Mutational analysis of a minibinder designed against a TF-B3 domain-containing protein

The target was a TF-B3 domain-containing protein from the plant family Euphorbiaceae, and the sequence used may represent a single domain. The binding site lay mainly across strands and loops, and the binder was a helical miniprotein of 92 residues.

Target sequence: MATAEPNKTPQLNQISNFPIDGEVKYLFTKSLSNGDMVGGLTLIGESHNFFRRGIPNSLSNEIGGIGLDVEIFTPNGKIWNKLRYDHANKIFKLDGIEWDDVVTKNQLKVGDEIDCFSLYHAEVGPQGILSLLVQKAAKEDSDSELMHAAGEK

Starting binder sequence: SEEEEEEQERLMEEIARLVESSRSLEELLEGMREAAEGNKALKYFFRHAGYDSPERDLEAAIVFLRSVYGRLSEEDRAVLERLKEKIERLRQ

The two are predicted to dock like this:
């Protein structure tokens, strides 16, 4: 009955626009839908995971209100998007057409799995600052030849 | 905290001064970098900012300040709006 908790770590050496020295926590893995290709990303709504794993409760008013501007780091570029809770559908969203740049630059396609992580620096500003990391999920039976070619043994 | 509120107020005053005094995007950006020496949040921003132009860095700074300072007074929001307008004017 006990399932393995999602416990992933990001591949930070693939994030070209660091430094990322805050507290990084795994949020979710998602297969991209058609709707995720344009105008933002719909997040999988296990809202207690967001607040328990890596999104501080102190930010909940803005996320539940007009939305919180967050920076999204990816292997091929970074953008600002608005993290918002859609009360009608009870789901978190990243809203913004800037997401389309992420889709293009990281060659994301419908059906790709992505991992999302939070990055939080509690000490920056009066309420801290939240960012997100997004990258394609590694496939266990995908091309391990790249890891051997990179000298990972 | 009271110290962070004072930092925020001083930063907004400095931004207002920079909006009035700067004559180019590069001058405005350099003024913001100098202001960052006295503001932990803006210093954090400049440690890993890296957009492809002074205009983009300045626009990102506005978004960052709105995010990190969540609840802005009408006065502080007006300062950031004037900064946005100044960027537009200097772009030309």
């Amino acid at each position: 009955m006990a399932t393995a908790e999602p416990n992933k770590t990001p591949q930070l050496n693939q994030i070209s626009n660091f430094p990322i020295d805050g507290e990084v926590k795994y949020l979710f893995t998602k297969s991209l839908s058609n709707g995720d290709m344009v105008g933002g990303l719909t997040l999988i709504g296990e809202s207690h995971n967001f607040f328990r794993r890596g999104i501080p409760n102190s930010l909940s008013n803005e996320i539940g209100g007009i939305g919180l501007d967050v920076e999204i780091f990816t292997p091929n570029g970074k953008i600002w998007n608005k993290l918002r809770y859609d009360h009608a559908n009870k789901i978190f969203k990243l809203d913004g057409i800037e997401w389309d740049d992420v889709v293009t630059k990281n060659q994301l396609k419908v059906g790709d799995e992505i991992d999302c992580f939070s990055l939080y620096h509690a000490e920056v500003g009066p309420q801290g600052i939240l960012s997100l990391l997004v990258q394609k999920a590694a496939k266990e039976d995908s091309d391990s030849e790249l890891m051997h070619a990179a000298g990972e043994k | 905290s009271e110290e962070e509120e004072e930092e925020q107020e001083r930063l907004m005053e400095e931004i207002a001064r920079l909006v009035e005094s700067s004559r180019s995007l590069e001058e405005l950006l350099e003024g913001m970098r100098e202001a960052a020496e006295g503001n932990k949040a803006l210093k954090y921003f400049f440690r890993h900012a890296g957009y492809d132009s002074p205009e983009r860095d300045l626009e990102a700074a506005i978004v960052f300040l709105r995010s990190v300072y969540g609840r802005l007074s009408e006065e502080d929001r007006a300062v950031l709006e004037r900064l946005k307008e100044k960027i537009e004017r200097l772009r030309q």

The target's strands contributed D69, E71, K78, W80, H121 and I129 to the site, while its loops supplied P19, D21 and the stretch from V124 to G128. The starting binder met this surface chiefly through helices 3 and 4. All structures and binding effects described here were model predictions, and experiments might show otherwise. Each variant was made from, and compared with, the best design at that point, termed the template.

(1) The mutation A60->S added a hydroxyl to a helix 4 residue that had only grazed target W80. The variant ranked higher and became the template. S60 formed a hydrogen bond with W80, suggesting that a small polar side chain suited the edge of the indole ring, whose NH can donate such a bond.

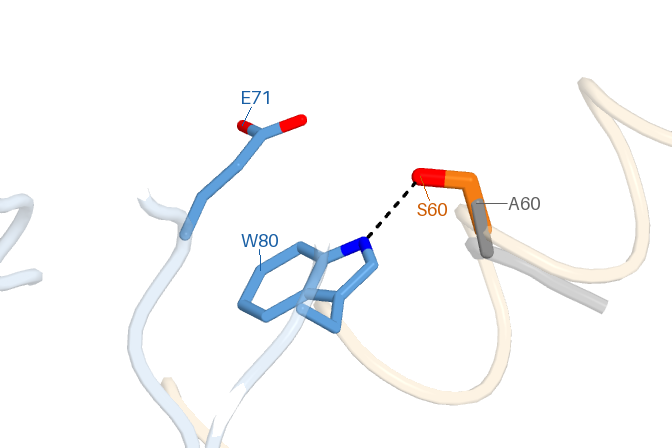
A60->S beside target E71 and W80, with the old side chain in gray, the new one in orange and target residues in blue. These views use one predicted model apiece and draw its polar contacts as dashes; some don't hold up in repeat predictions, and the text doesn't count them.

(2) V63->H/F64->W/R71->L altered helix 4 and a nearby loop. V63 had rested against target D69 and W80, F64 had lain on W80 and I129, and R71 had lacked a stable partner. Computed binding went up, and all three mutations were carried forward. H63 hydrogen-bonded to target D69 while staying against W80, W64 contacted V124 and I129, and L71 brushed E62 and I66. Binder R66 also came to rest on D69. Lost were the packing of binder Y44 on target I129, the salt bridge from binder R47 to D21 and the backbone hydrogen bond from binder H48 to K78. The histidine's new bond may have contributed, but this variant could not separate the mutations.

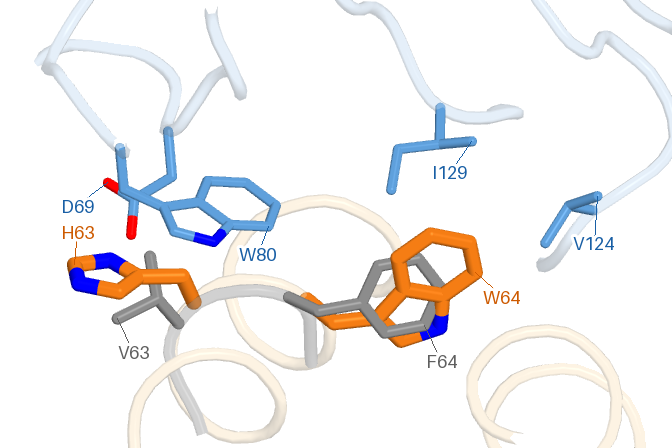
F64->W and V63->H with target D69, W80, V124 and I129.

(3) In S60->T/H63->N/L71->E, the replaced serine and histidine had hydrogen-bonded to target W80 and D69, respectively, and the leucine had lightly touched E62 and I66. The variant ranked far lower and was discarded. No reliable bound arrangement emerged, so the cause remained uncertain. Crowding by the branched threonine, loss of the histidine ring and repulsion between the new glutamate and target E62 were all possible.

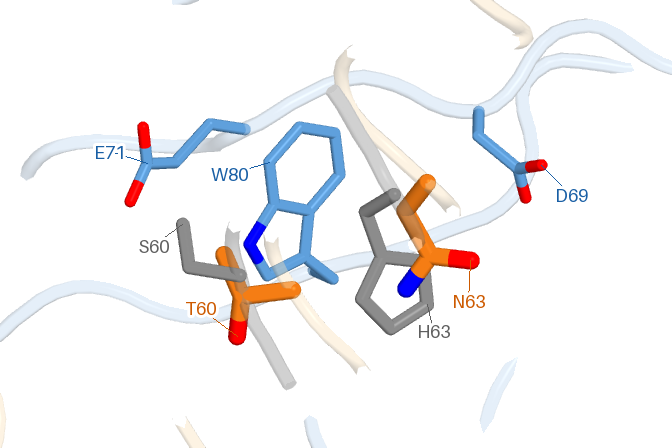
H63->N and S60->T near target D69, E71 and W80.

(4) W64->F restored the original residue in place of a tryptophan that had contacted target V124 and I129. The modelled interaction became much stronger, giving a new template that retained S60, H63 and L71. F64 reached target W80 as well as V124 and I129, and binder V68 gained a backbone-to-backbone hydrogen bond with Q127, although binder R66 no longer packed against D69. The smaller ring probably fitted this hydrophobic patch better. By implication, variant 2 had owed its gain to H63, L71 or both, despite the tryptophan.

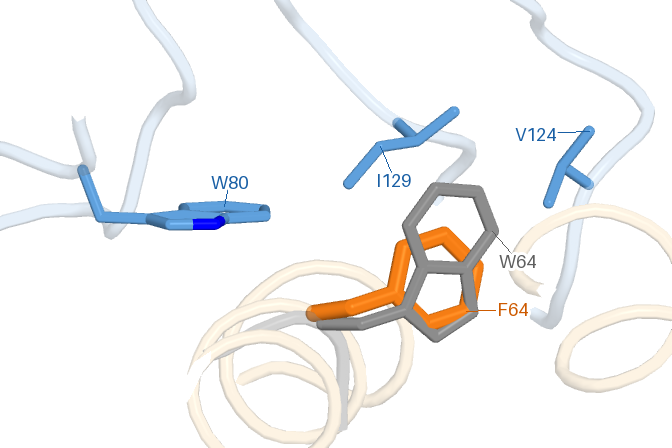
W64->F with target W80, V124 and I129.

(5) Y69->V shortened a helix 4 side chain that had lain against target P126. Computed binding fell sharply, and the tyrosine was kept. V69 scarcely reached the proline, and packing was also lost between binder S60, H63 and F64 and target W80, D69 and V124, respectively. Aromatic rings stack well on proline, and this contact may have helped seat the whole helix.

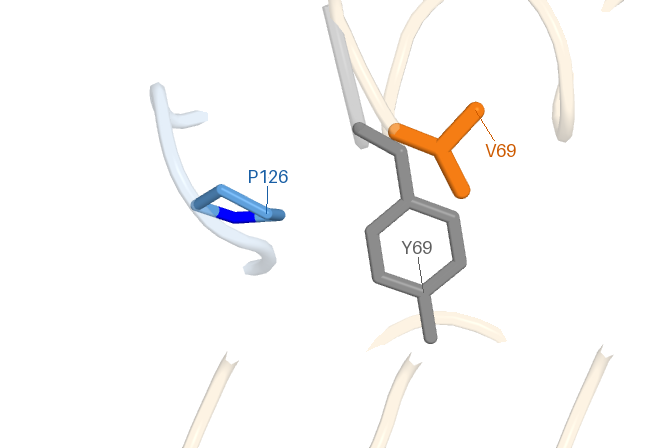
Y69->V next to target P126.

(6) On helix 3, Y44->V replaced a tyrosine that had hydrogen-bonded to target H121 and nestled against H121, V124 and I129. The mutation was predicted to be harmful and was not adopted. V44 kept only the contact with V124, presumably because valine had neither the reach of the ring nor a hydroxyl for the histidine.

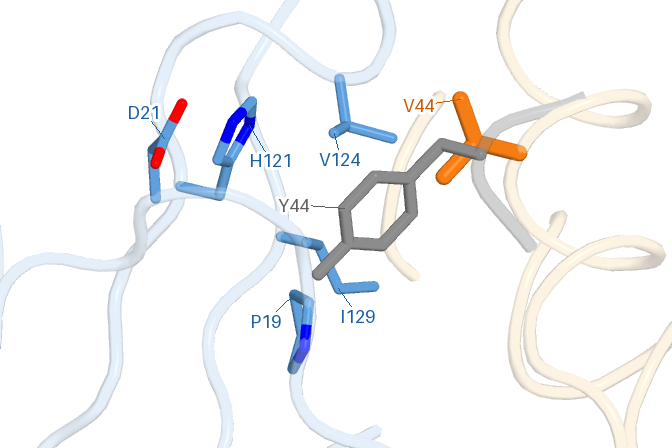
Y44->V among target P19, D21, H121, V124 and I129.

(7) E4->S removed a charge from helix 1, where the glutamate had skimmed target G125 and P126. The ranking was essentially unchanged, and the template stayed as it was. S4 made only glancing contact with P126, consistent with a peripheral position that contributed little.

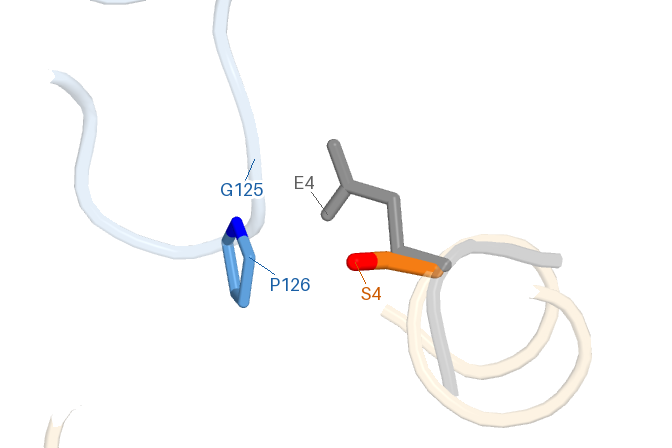
E4->S near target G125 and P126.

(8) K43->R/Y44->V/S67->R involved both main interface helices. K43 had made no lasting contact, whereas Y44 had engaged target H121, V124 and I129. S67 had sat against target D69, hydrogen-bonding to that residue's backbone and, through its own backbone, to Q127. The combination was expected to hurt greatly and was dropped. The binder could not be placed with confidence. Since Y44->V alone had cost less, the arginines probably added to the damage, perhaps through crowding at position 67.

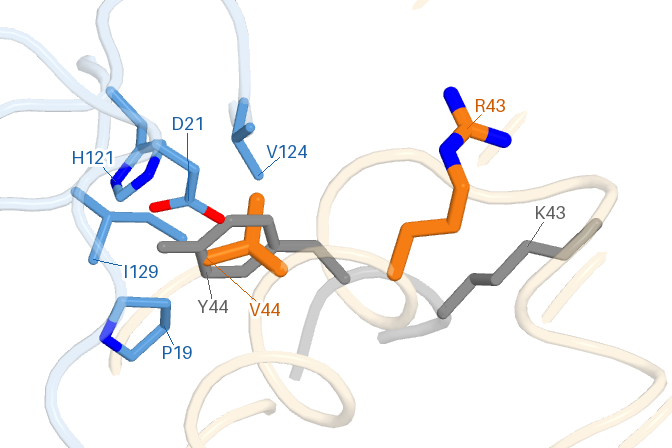
Y44->V and K43->R with target P19, D21, H121, V124 and I129.

(9) In A41->F/Y44->V/S67->E, the alanine had been just within reach of target V124 and G125, the tyrosine had contacted H121, V124 and I129, and the serine had bonded to D69 and Q127. This variant ranked far below the template, which was retained. Its bound position was too uncertain to assign contacts. Beyond the loss of the tyrosine, phenylalanine may have crowded the target loop, or glutamate may have been repelled by target D69.

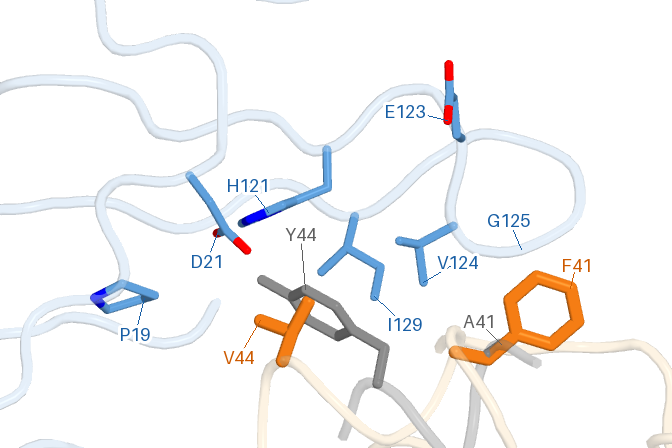
Y44->V and A41->F with target residues including H121, V124, G125 and I129.

(10) S60->F put an aromatic ring where serine had both touched and hydrogen-bonded to target W80. The modelled interaction weakened greatly, so serine remained. F60 still lay against W80 but could not form the hydrogen bond. Together with variant 1, this suggested that the position rewarded a small polar group over added hydrophobic bulk.

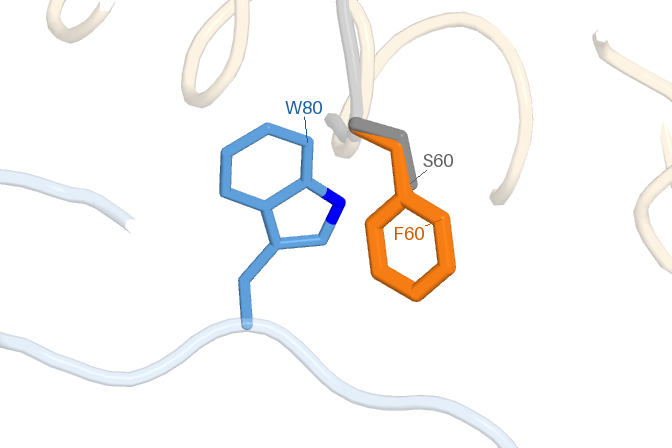
S60->F beside target W80.

(11) L71->I exchanged isomers at a loop position that had no persistent target contact in the current template. The mutation was predicted to be harmless but offered no clear gain, and leucine was kept. I71 only brushed target E62, so the shape of this hydrophobic side chain probably mattered little.

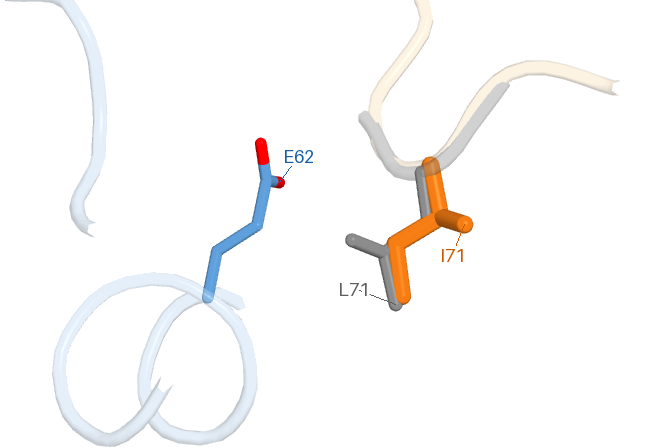
L71->I near target E62.

(12) Y51->F/V68->A/Y69->M changed a loop tyrosine that had leaned on target K78, a valine that had contacted V124 and G125 and shared a backbone hydrogen bond with Q127, and the tyrosine on P126. Computed binding dropped steeply, and none of the mutations was retained. F51 had no stable partner, A68 only skimmed target residues V124 to I129, and M69 hardly met P126. At target D69, packing by binder H63 gave way to packing by R66. Loosening around the target loop was a likely cause, in line with variant 5, although no single mutation could be blamed.

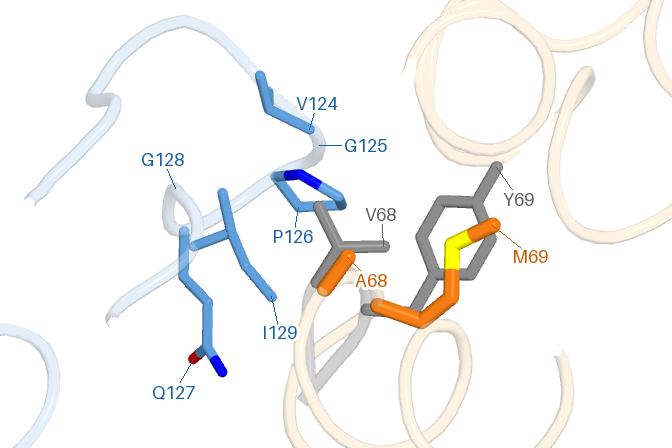
V68->A and Y69->M along target residues V124 to I129.

(13) Q8->M/K40->R/R66->K replaced a glutamine that had grazed target P126, a lysine without a regular partner, and an arginine in faint contact with target E62 and D69. Computed binding held about level, and the template was unchanged. M8 and R40 made no sustained contact, while K66 brushed the same acidic pair. These positions seemed to lie at the margins, and both lysine–arginine exchanges preserved charge.

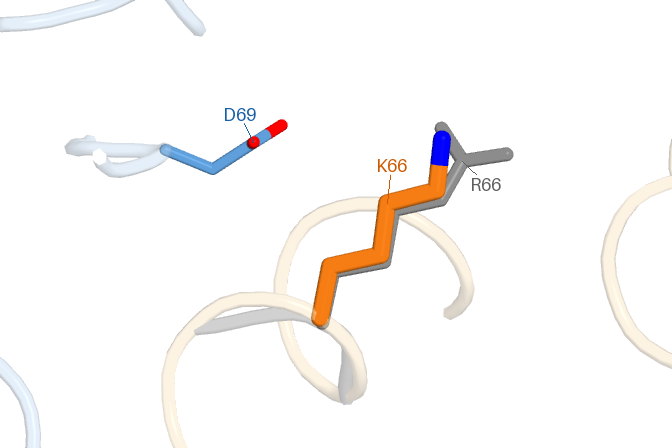
R66->K beside target D69.

(14) K40->L made a helix 3 residue hydrophobic, at a position where lysine had not stably touched the target. The variant ranked lower and was set aside. L40 did not engage the target either, so the contacts did not explain the result. Because arginine had been tolerated in variant 13, a preference for positive charge, perhaps owing to nearby target E123, was one possibility.

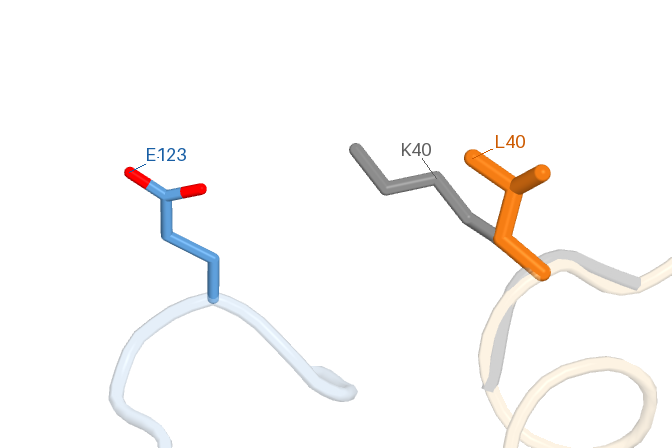
K40->L with target E123.

(15) A41->E placed a longer, acidic side chain where alanine had lightly touched target V124 and G125. The modelled interaction got weaker, and alanine was retained. E41 pressed against both residues and hydrogen-bonded to the G125 backbone, but binder H63 lost its packing on target D69, and binder V68 lost its backbone bond to Q127. The local gains apparently came at the cost of the fit along helix 4.

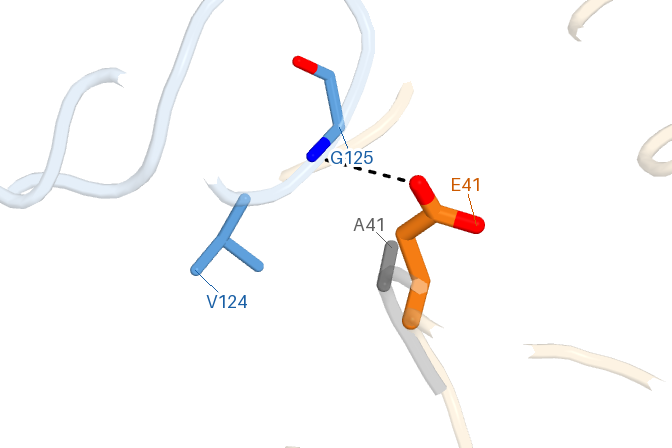
A41->E beside target V124 and G125.

The best design overall was variant 4, which differed from the start by A60->S/V63->H/R71->L. It ranked far higher than the starting binder, and its interface was predicted with confidence.

Final binder sequence: SEEEEEEQERLMEEIARLVESSRSLEELLEGMREAAEGNKALKYFFRHAGYDSPERDLESAIHFLRSVYGLLSEEDRAVLERLKEKIERLRQ

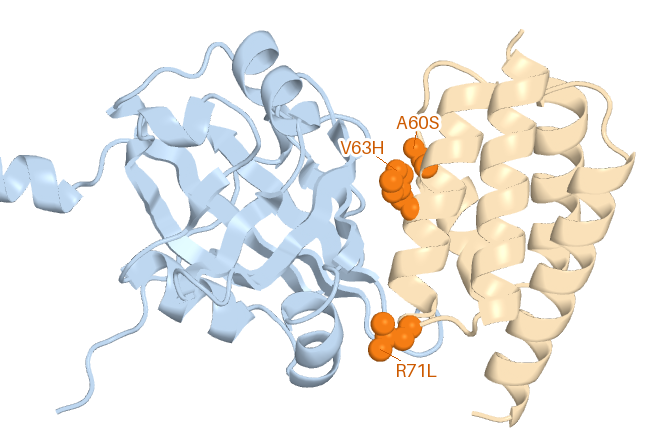
The final complex, with the target in pale blue, the binder in pale orange and the side chains from A60->S/V63->H/R71->L as orange spheres.

For this target, the predictions favored aromatic and hydrophobic side chains of the appropriate size, flanked by hydrogen bonds. On the binder, these were tyrosine at 44 for target H121, V124 and I129, phenylalanine at 64 to span W80, V124 and I129, and tyrosine at 69 for P126. A small hydroxyl-bearing residue at 60 suited target W80. Histidine at 63 and serine at 67, both bonded to target D69, and valine at 68 against the loop also belonged to the preferred interface, although none was varied alone. Binder R47, H48, G50 and Y51 completed it, with a salt bridge to target D21 and contacts with P19 and K78. The predictions disfavored trimming binder Y44 or Y69 to valine, enlarging position 60 to phenylalanine or 64 to tryptophan, and placing glutamate at 41 or leucine at 40. They gave little reward for changes at the rim, and none for new contacts at 41 that came with a looser fit of helix 4.